# Editing a nanobody against a histidine phosphatase family protein

The target was a histidine phosphatase family protein from Gammaproteobacteria.

Target sequence: MRTLLLMRHAKSDWAQGGASDIERLLNERGKKAAVRMGQWLVQQQLYPAVVVCSIANRTRETLSGLRRHLNINAEQIHFEQRAYLADVQMLLQLIAEQSESSDQQHPVLLIAHNPGLEALLVYLCGTEIPLSASGKLVPSATIAQIQLPDSWYDLRRGCGSLQCIVRPGELDRD

Starting nanobody, numbered sequentially along the chain: QVQLQESGGGLVQAGGSLRLSCAASGSISDDDFAGWYRQAPGKQREFVAISIGSSALYAGSVKGRFTISRDNAKNTVYLQMNSLEPEDTAVYYCNVLKGVTEYWGQGTQVTVSA

This is the structural model for those sequences.
């Protein structure tokens, strides 16, 4: 069994001055949440061997927040234009490309966008997924931890086991 | 390959009901995911309901009020929306996932007035 971590970028504001969607930045709440989720990953001893990150500014900034506490070297990071607003098919392709990664004992972290991430989560894990307190599936900065089969070349619907799904607001309650 | 067309949107007063339909140009089977998403002005598209086989998952904001269903013989997916609230105002999009391929409709406007 191998671990996949799915993460939606942290909260952003709408771009100022007519900047494009890809250029949208995290707001202050989003920057704090990204750092907090990095702390959570350390606390869980979930150290990504590989990061696949969309090229959008908000996903890059989310990764920067995680790296405040996680030791992730540049050679472990793959910035992927194909992950920008990717659908399920493209996300599965990106995951499949990590099937032969050199360190299969540590997770792969995929940082991307909705609705593709929500669809991928349901594709892998089915419909029995806890919602957030506000009734959302994958709100900003959510991390889903999924156990997958050893080979990722042809991940079938329902092949994943959801180990946990966590949102930044949930971490300060306990 | 598959085209999806939503219908049944419109203007309704709070507390009212609407039924959305999504007609597919190809087959929909029990092995396909079918779902509804919505997008309010200035917001990102968000999950409303997703089904596969006899199972369904609903956003917390609509659970108990909305019901997803399908008629595979007609290649049609439905969303029954009861007890509508102004906050349900959005463009509603049908989505079908056949294998790994996603198909989306063009959307239908739902407007709920106070």
């Amino acid at each position: 069994m191998r671990t996949l971590l799915l993460m939606r970028h942290a909260k952003s504001d709408w771009a100022q001055g007519g900047a494009s969607d890809i250029e949208r930045l995290l707001n202050e709440r989003g920057k704090k949440a990204a750092v907090r989720m990095g702390q959570w990953l350390v606390q869980q001893q979930l150290y990504p061997a590989v990061v696949v990150c969309s090229i959008a500014n908000r996903t890059r900034e989310t990764l920067s927040g995680l790296r405040r506490h996680l030791n992730i070297n540049a050679e472990q990071i793959h910035f992927e234009q194909r992950a920008y607003l990717a659908d399920v098919q493209m996300l599965l392709q990106l995951i499949a490309e990590q099937s032969e990664s050199s360190d299969q004992q540590h997770p792969v972290l995929l940082i991307a966008h909705n609705p593709g991430l929500e669809a991928l989560l349901v594709y892998l894990c089915g419909t029995e997924i806890p919602l957030s307190a506000s009734g959302k599936l994958v709100p900003s900065a959510t991390i889903a931890q999924i156990q997958l089969p050893d080979s990722w070349y042809d991940l079938r619907r329902g092949c994943g086991s959801l180990q946990c799904i966590v949102r930044p607001g949930e971490l300060d309650r306990d | 390959q598959v085209q999806l067309q939503e219908s049944g949107g419109g203007l309704v007063q709070a507390g009212g009901s609407l039924r959305l339909s999504c007609a597919a140009s190809g087959s929909i089977s029990d092995d396909d995911f079918a779902g509804w998403y919505r997008q309010a002005p200035g917001k990102q598209r968000e999950f409303v309901a997703i089904s596969i086989g006899s199972s369904a998952l609903y956003a917390g904001s609509v659970k108990g009020r909305f019901t997803i269903s399908r008629d595979n013989a007609k290649n049609t997916v439905y969303l029954q929306m009861n007890s509508l609230e102004p906050e349900d105002t959005a463009v509603y999009y049908c989505n079908v996932l056949k294998g790994v391929t996603e198909y989306w409709g063009q959307g239908t406007q739902v407007t709920v007035s106070a």

Every structure and outcome here was computed, and none has been confirmed by experiment.

1. The L57F mutant was predicted to bind far more weakly than the reference, initially the starting nanobody. The binder's Leu57, in CDR2, had rested against the target's Thr127 and Leu137. With phenylalanine there, the complex could not be modelled reliably. A broad, rigid ring may not have fitted where the branched leucine did.

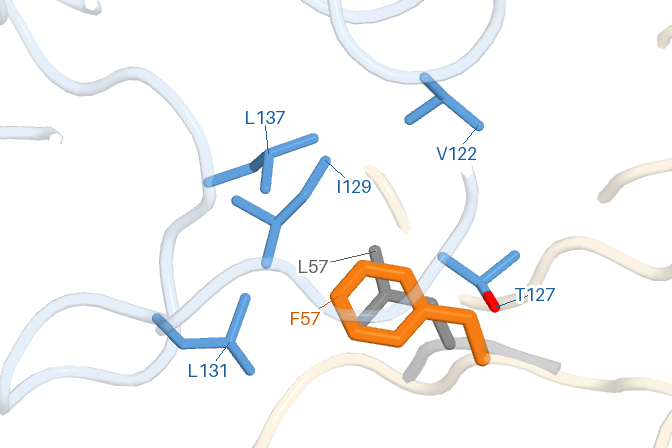
L57F, with the old side chain in gray, the new one in orange and target residues including Thr127, Leu131 and Leu137 in blue. Each close-up shows one of several predicted models, with close polar atoms joined by dashes; the text counts only contacts that most of the models share.

2. The binder with E102Q was expected to hold the target more tightly than the reference. Glu102, in CDR3, had touched the target's Val88 and hydrogen-bonded to its backbone, but it also put a negative charge near the target's Asp87. Glutamine, similar in shape but neutral, kept both Val88 contacts, so relief of that repulsion was the likely benefit. This mutant became the reference, and E102Q was carried forward.

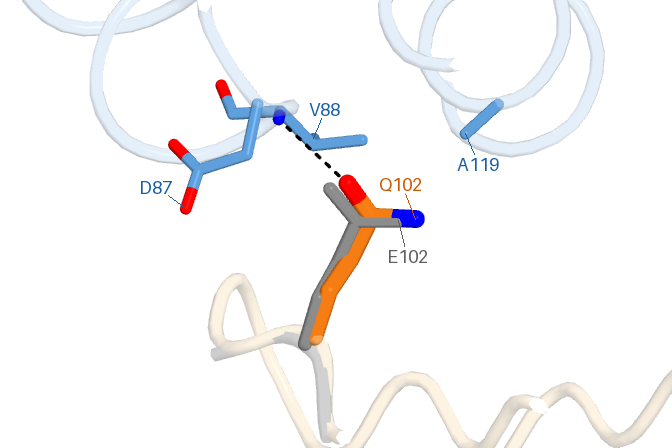
E102Q beside the target's Asp87, Val88 and Ala119.

3. For Y58N, the prediction was a large loss of affinity. The binder's Tyr58, in CDR2, only grazed the target's Leu131, and asparagine did the same, so the contacts did not explain the drop. The tyrosine may have mattered more to the nanobody's own structure.

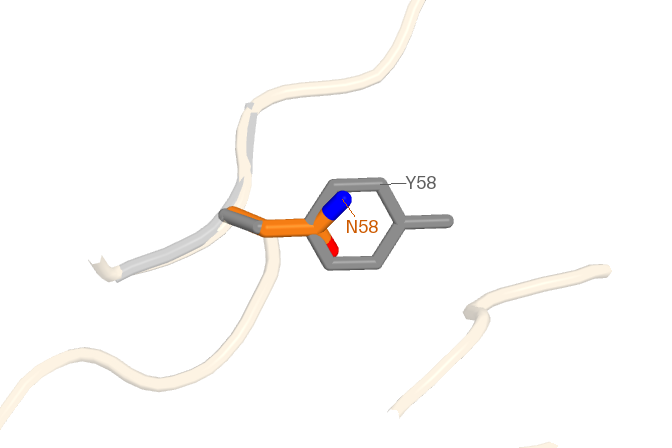
Y58N, with no target residue near enough to be drawn.

4. Here D31A lowered predicted binding. Asp31, in CDR1, had formed a salt bridge with the target's Arg157, whereas alanine made no lasting contact. The binder's Asp32 took over the bridge and also touched the target's Tyr123, but the binder's Phe33 lost its hold on the target's Val122, Tyr123 and Arg157. The substitute bridge apparently did not make up for that lost packing.

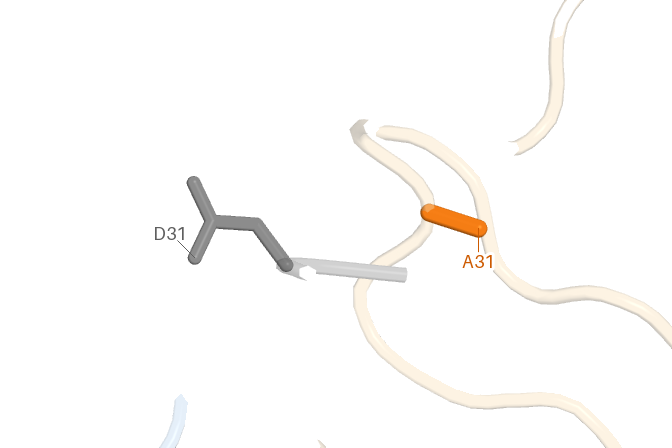
D31A, with the old binder laid onto the new pose and no target residue within drawing range.

5. For Y58R, the computed verdict on binding was unfavorable. Like the binder's original tyrosine, arginine merely brushed the target's Leu131, again leaving the loss unexplained. It cost less than asparagine had, perhaps because its long side chain replaced some of the ring's bulk.

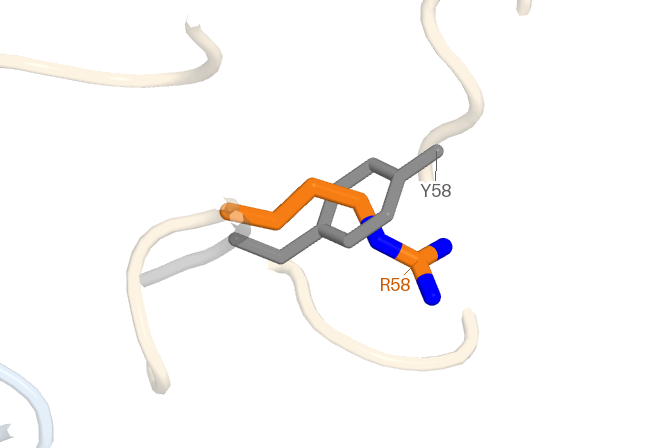
Y58R, with no target residue close enough to appear.

6. The V100F mutant was predicted to bind much more weakly than the reference. Val100, in CDR3, had nestled against Gln89, Leu92 and Tyr123, all on target helices. The mutant yielded no trustworthy binding pose, which suggested that this spot had room for a compact hydrophobic group but not for an aromatic ring.

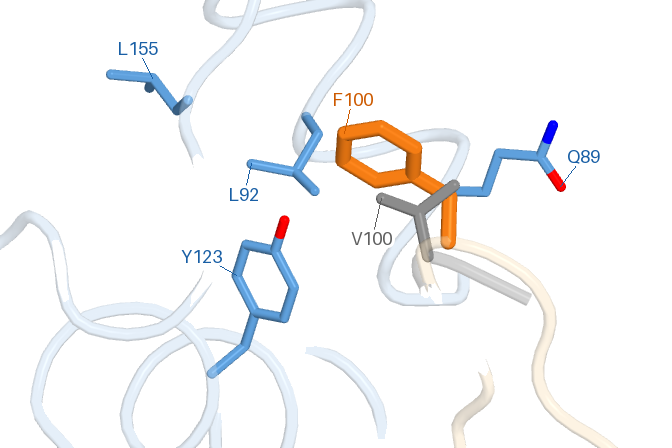
V100F laid onto the earlier design's pose, with the target's Gln89, Leu92, Tyr123 and Leu155.

7. The binder with F33H was expected to hold the target less tightly than the reference. Histidine at this CDR1 position touched the same target residues as phenylalanine: Val122, Tyr123 and Arg157. Meanwhile, the binder's Ile52 traded the target's Arg157 for Gly126 and Thr127, and the binder's Gly99 gained a backbone hydrogen bond to that arginine. The smaller, more polar ring was probably a poorer match for this largely hydrophobic patch.

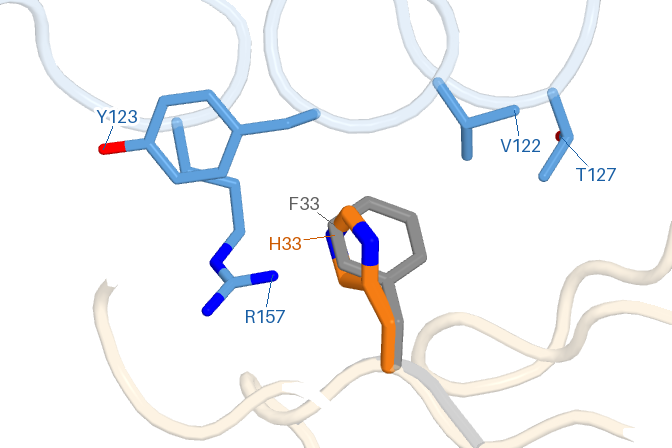
F33H among the target's Val122, Tyr123, Thr127 and Arg157.

8. As for I52L, it weakened modelled affinity. The binder's Ile52, in CDR2, had lain against the target's Arg157, and leucine did too, so the contacts offered no clear reason. The two residues differ only in where they branch, which may have affected the fit or the shape of the loop.

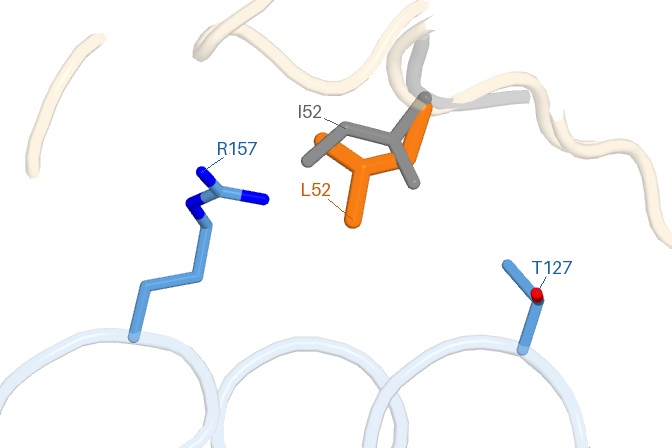
I52L near the target's Thr127 and Arg157.

9. Here D31S reduced computed binding. The binder's Asp31 salt bridge to the target's Arg157 gave way to a hydrogen bond from the serine's backbone. Staying in touch with the arginine was apparently no substitute for pairing with its charge.

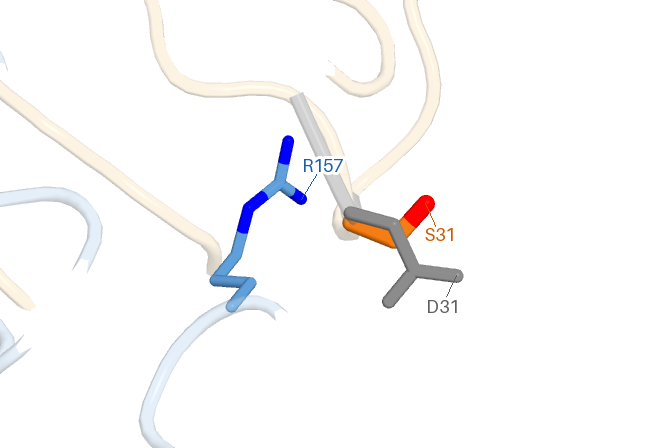
D31S next to the target's Arg157.

10. The predicted verdict on V100N was strongly unfavorable. The binder's new asparagine kept valine's contacts with the target's Gln89 and Leu92 and added a hydrogen bond to Gln89, backbone to backbone, but it lost Tyr123. Taken with V100F, this suggested that the position needed a side chain both small and nonpolar.

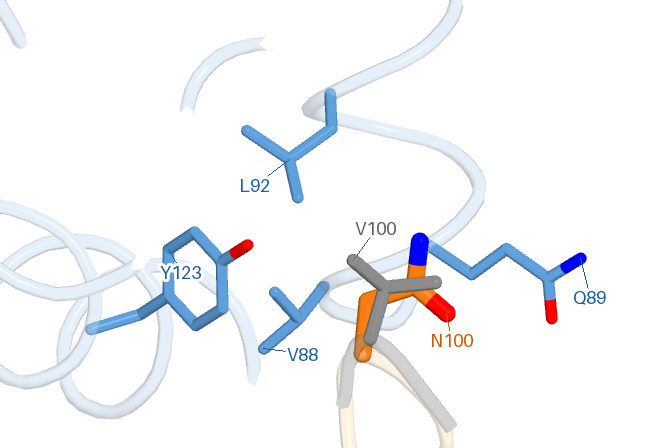
V100N with the target's Val88, Gln89, Leu92 and Tyr123.

11. The D31Y mutant was predicted to bind more weakly than the reference. Tyrosine gave up the salt bridge to the target's Arg157 and found no stable partner. Elsewhere, the binder's Phe33 lost that arginine, and its Val100 lost the target's Tyr123. The binder's Phe33, Ser55 and Gln102 gained contacts with the target's Ala119, Thr127 and Asp87, respectively. Alanine, serine and tyrosine had each fallen short, pointing to the negative charge as the useful feature of Asp31.

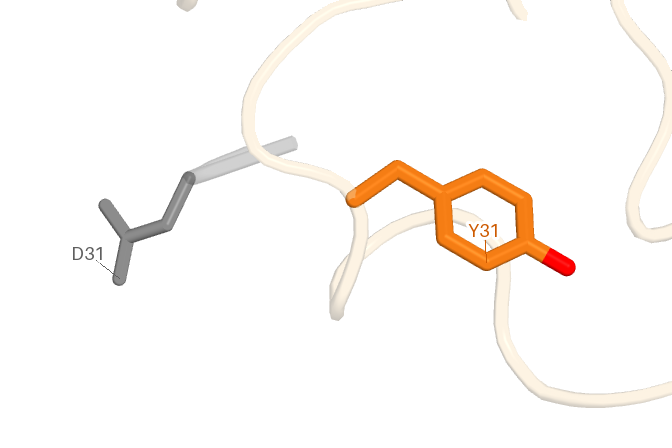
D31Y, with the old binder laid onto the new pose and no target residue close enough to show.

12. The binder with Q102L was expected to hold the target far less tightly than the reference, and no dependable pose emerged. The binder's Gln102 had touched the target's Val88 and hydrogen-bonded to its backbone. Leucine is also neutral, but its side chain cannot form hydrogen bonds, so avoiding a negative charge was apparently only part of the requirement.

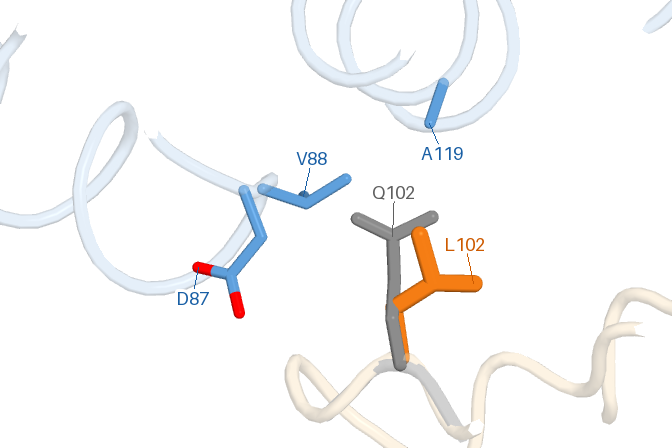
Q102L alongside the target's Asp87, Val88 and Ala119.

13. For L57M, the prediction was a steep fall in affinity. In the reference, the binder's Leu57 sat against the target's Thr127, Leu131 and Leu137. With methionine, the binder could not be placed with confidence. Since both a flexible chain and a rigid ring had fared badly, leucine's shape seemed to matter beyond its hydrophobicity.

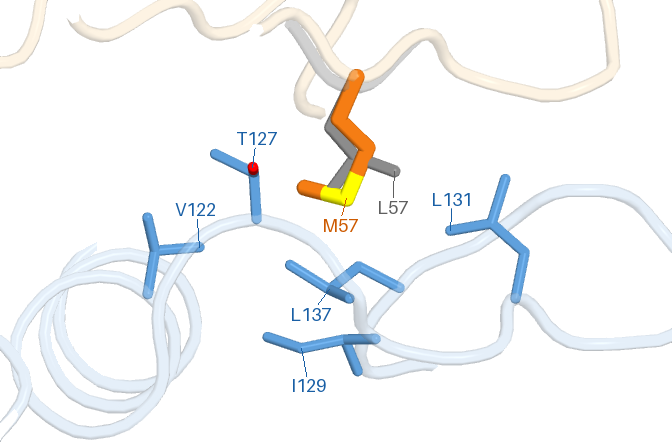
L57M with target residues including Thr127, Leu131 and Leu137.

14. Here I50P sharply lowered predicted binding. The binder's Ile50, in CDR2, had leaned on the target's Val122, and the mutant gave no reliable model of the complex. Proline restricts the backbone and lacks an amide hydrogen, so it may have distorted the local structure as well as removing the isoleucine's hydrophobic reach.

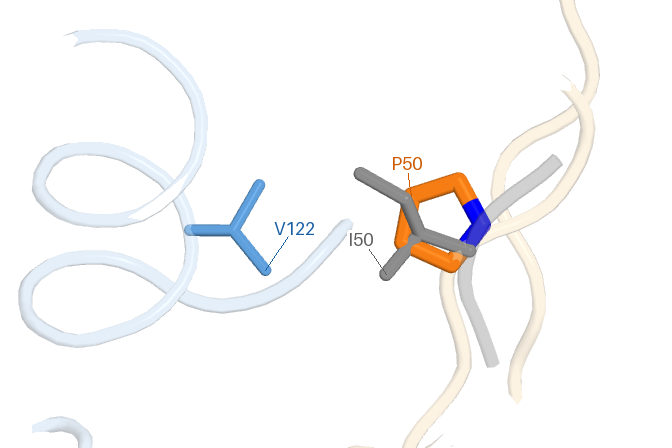
I50P near the target's Val122.

15. For Y58D, the computed verdict was very unfavorable, with no credible pose. The binder's Tyr58 had made only glancing contact with the target's Leu131, too little to explain the result. Its short polar replacements had both done worse than arginine, consistent with a need for bulk within the nanobody itself.

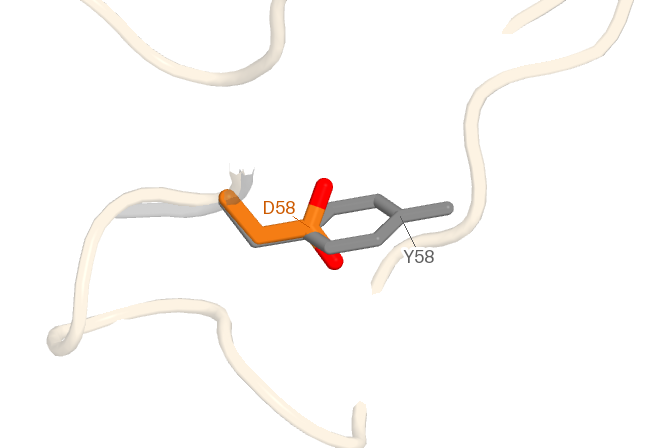
Y58D, with no target residue near enough to include.

16. The A34V mutant was predicted to bind more strongly than the reference. Neither alanine nor valine at this CDR1 position made sustained contact with the target, so the contacts did not account for the gain. The larger side chain may have filled space within the nanobody and steadied the neighboring Phe33. This mutant became the reference.

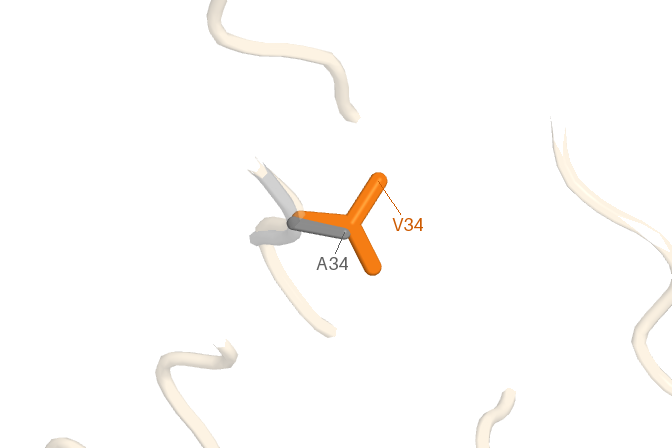
A34V, with no target residue close enough to be drawn.

The best design carried E102Q and A34V. It was predicted to bind far better than the starting nanobody, with moderate confidence in the modelled interface.

Final sequence: QVQLQESGGGLVQAGGSLRLSCAASGSISDDDFVGWYRQAPGKQREFVAISIGSSALYAGSVKGRFTISRDNAKNTVYLQMNSLEPEDTAVYYCNVLKGVTQYWGQGTQVTVSA

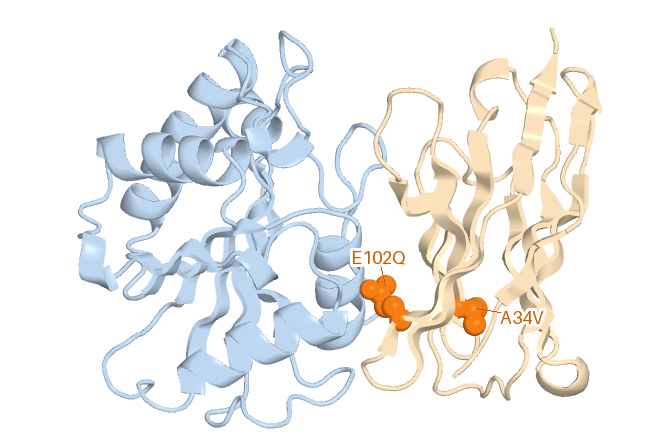
The final complex, with the target in pale blue, the binder in pale orange and the side chains that differ from the start as orange spheres.

For this target, the predictions favored closely fitting hydrophobic side chains. The binder's Phe33, Ile50, Leu97 and Val100 covered the helical surface formed by the target's Val88, Gln89, Leu92, Val122 and Tyr123, while the binder's Leu57 met the target's loop residues Thr127, Leu131 and Leu137. The framework also took part, though it went untested: the binder's Tyr37 and Trp104 touched the target's Pro115, its Phe47 touched Leu137, and its Gln44 and Gly60 hydrogen-bonded to the target's Arg8 and Gly135, respectively.

The predictions also favored an acidic residue at binder position 31 to pair with the target's Arg157, isoleucine at 52 against the same arginine, and a neutral hydrogen-bonding side chain at 102, near the target's Asp87 and Val88. Tyrosine at binder position 58 and valine at 34 were preferred despite little or no target contact. The models argued against a negative charge or leucine at 102, a ring or polar group at 100, histidine at 33, proline at 50, and even seemingly mild hydrophobic swaps at 52 and 57.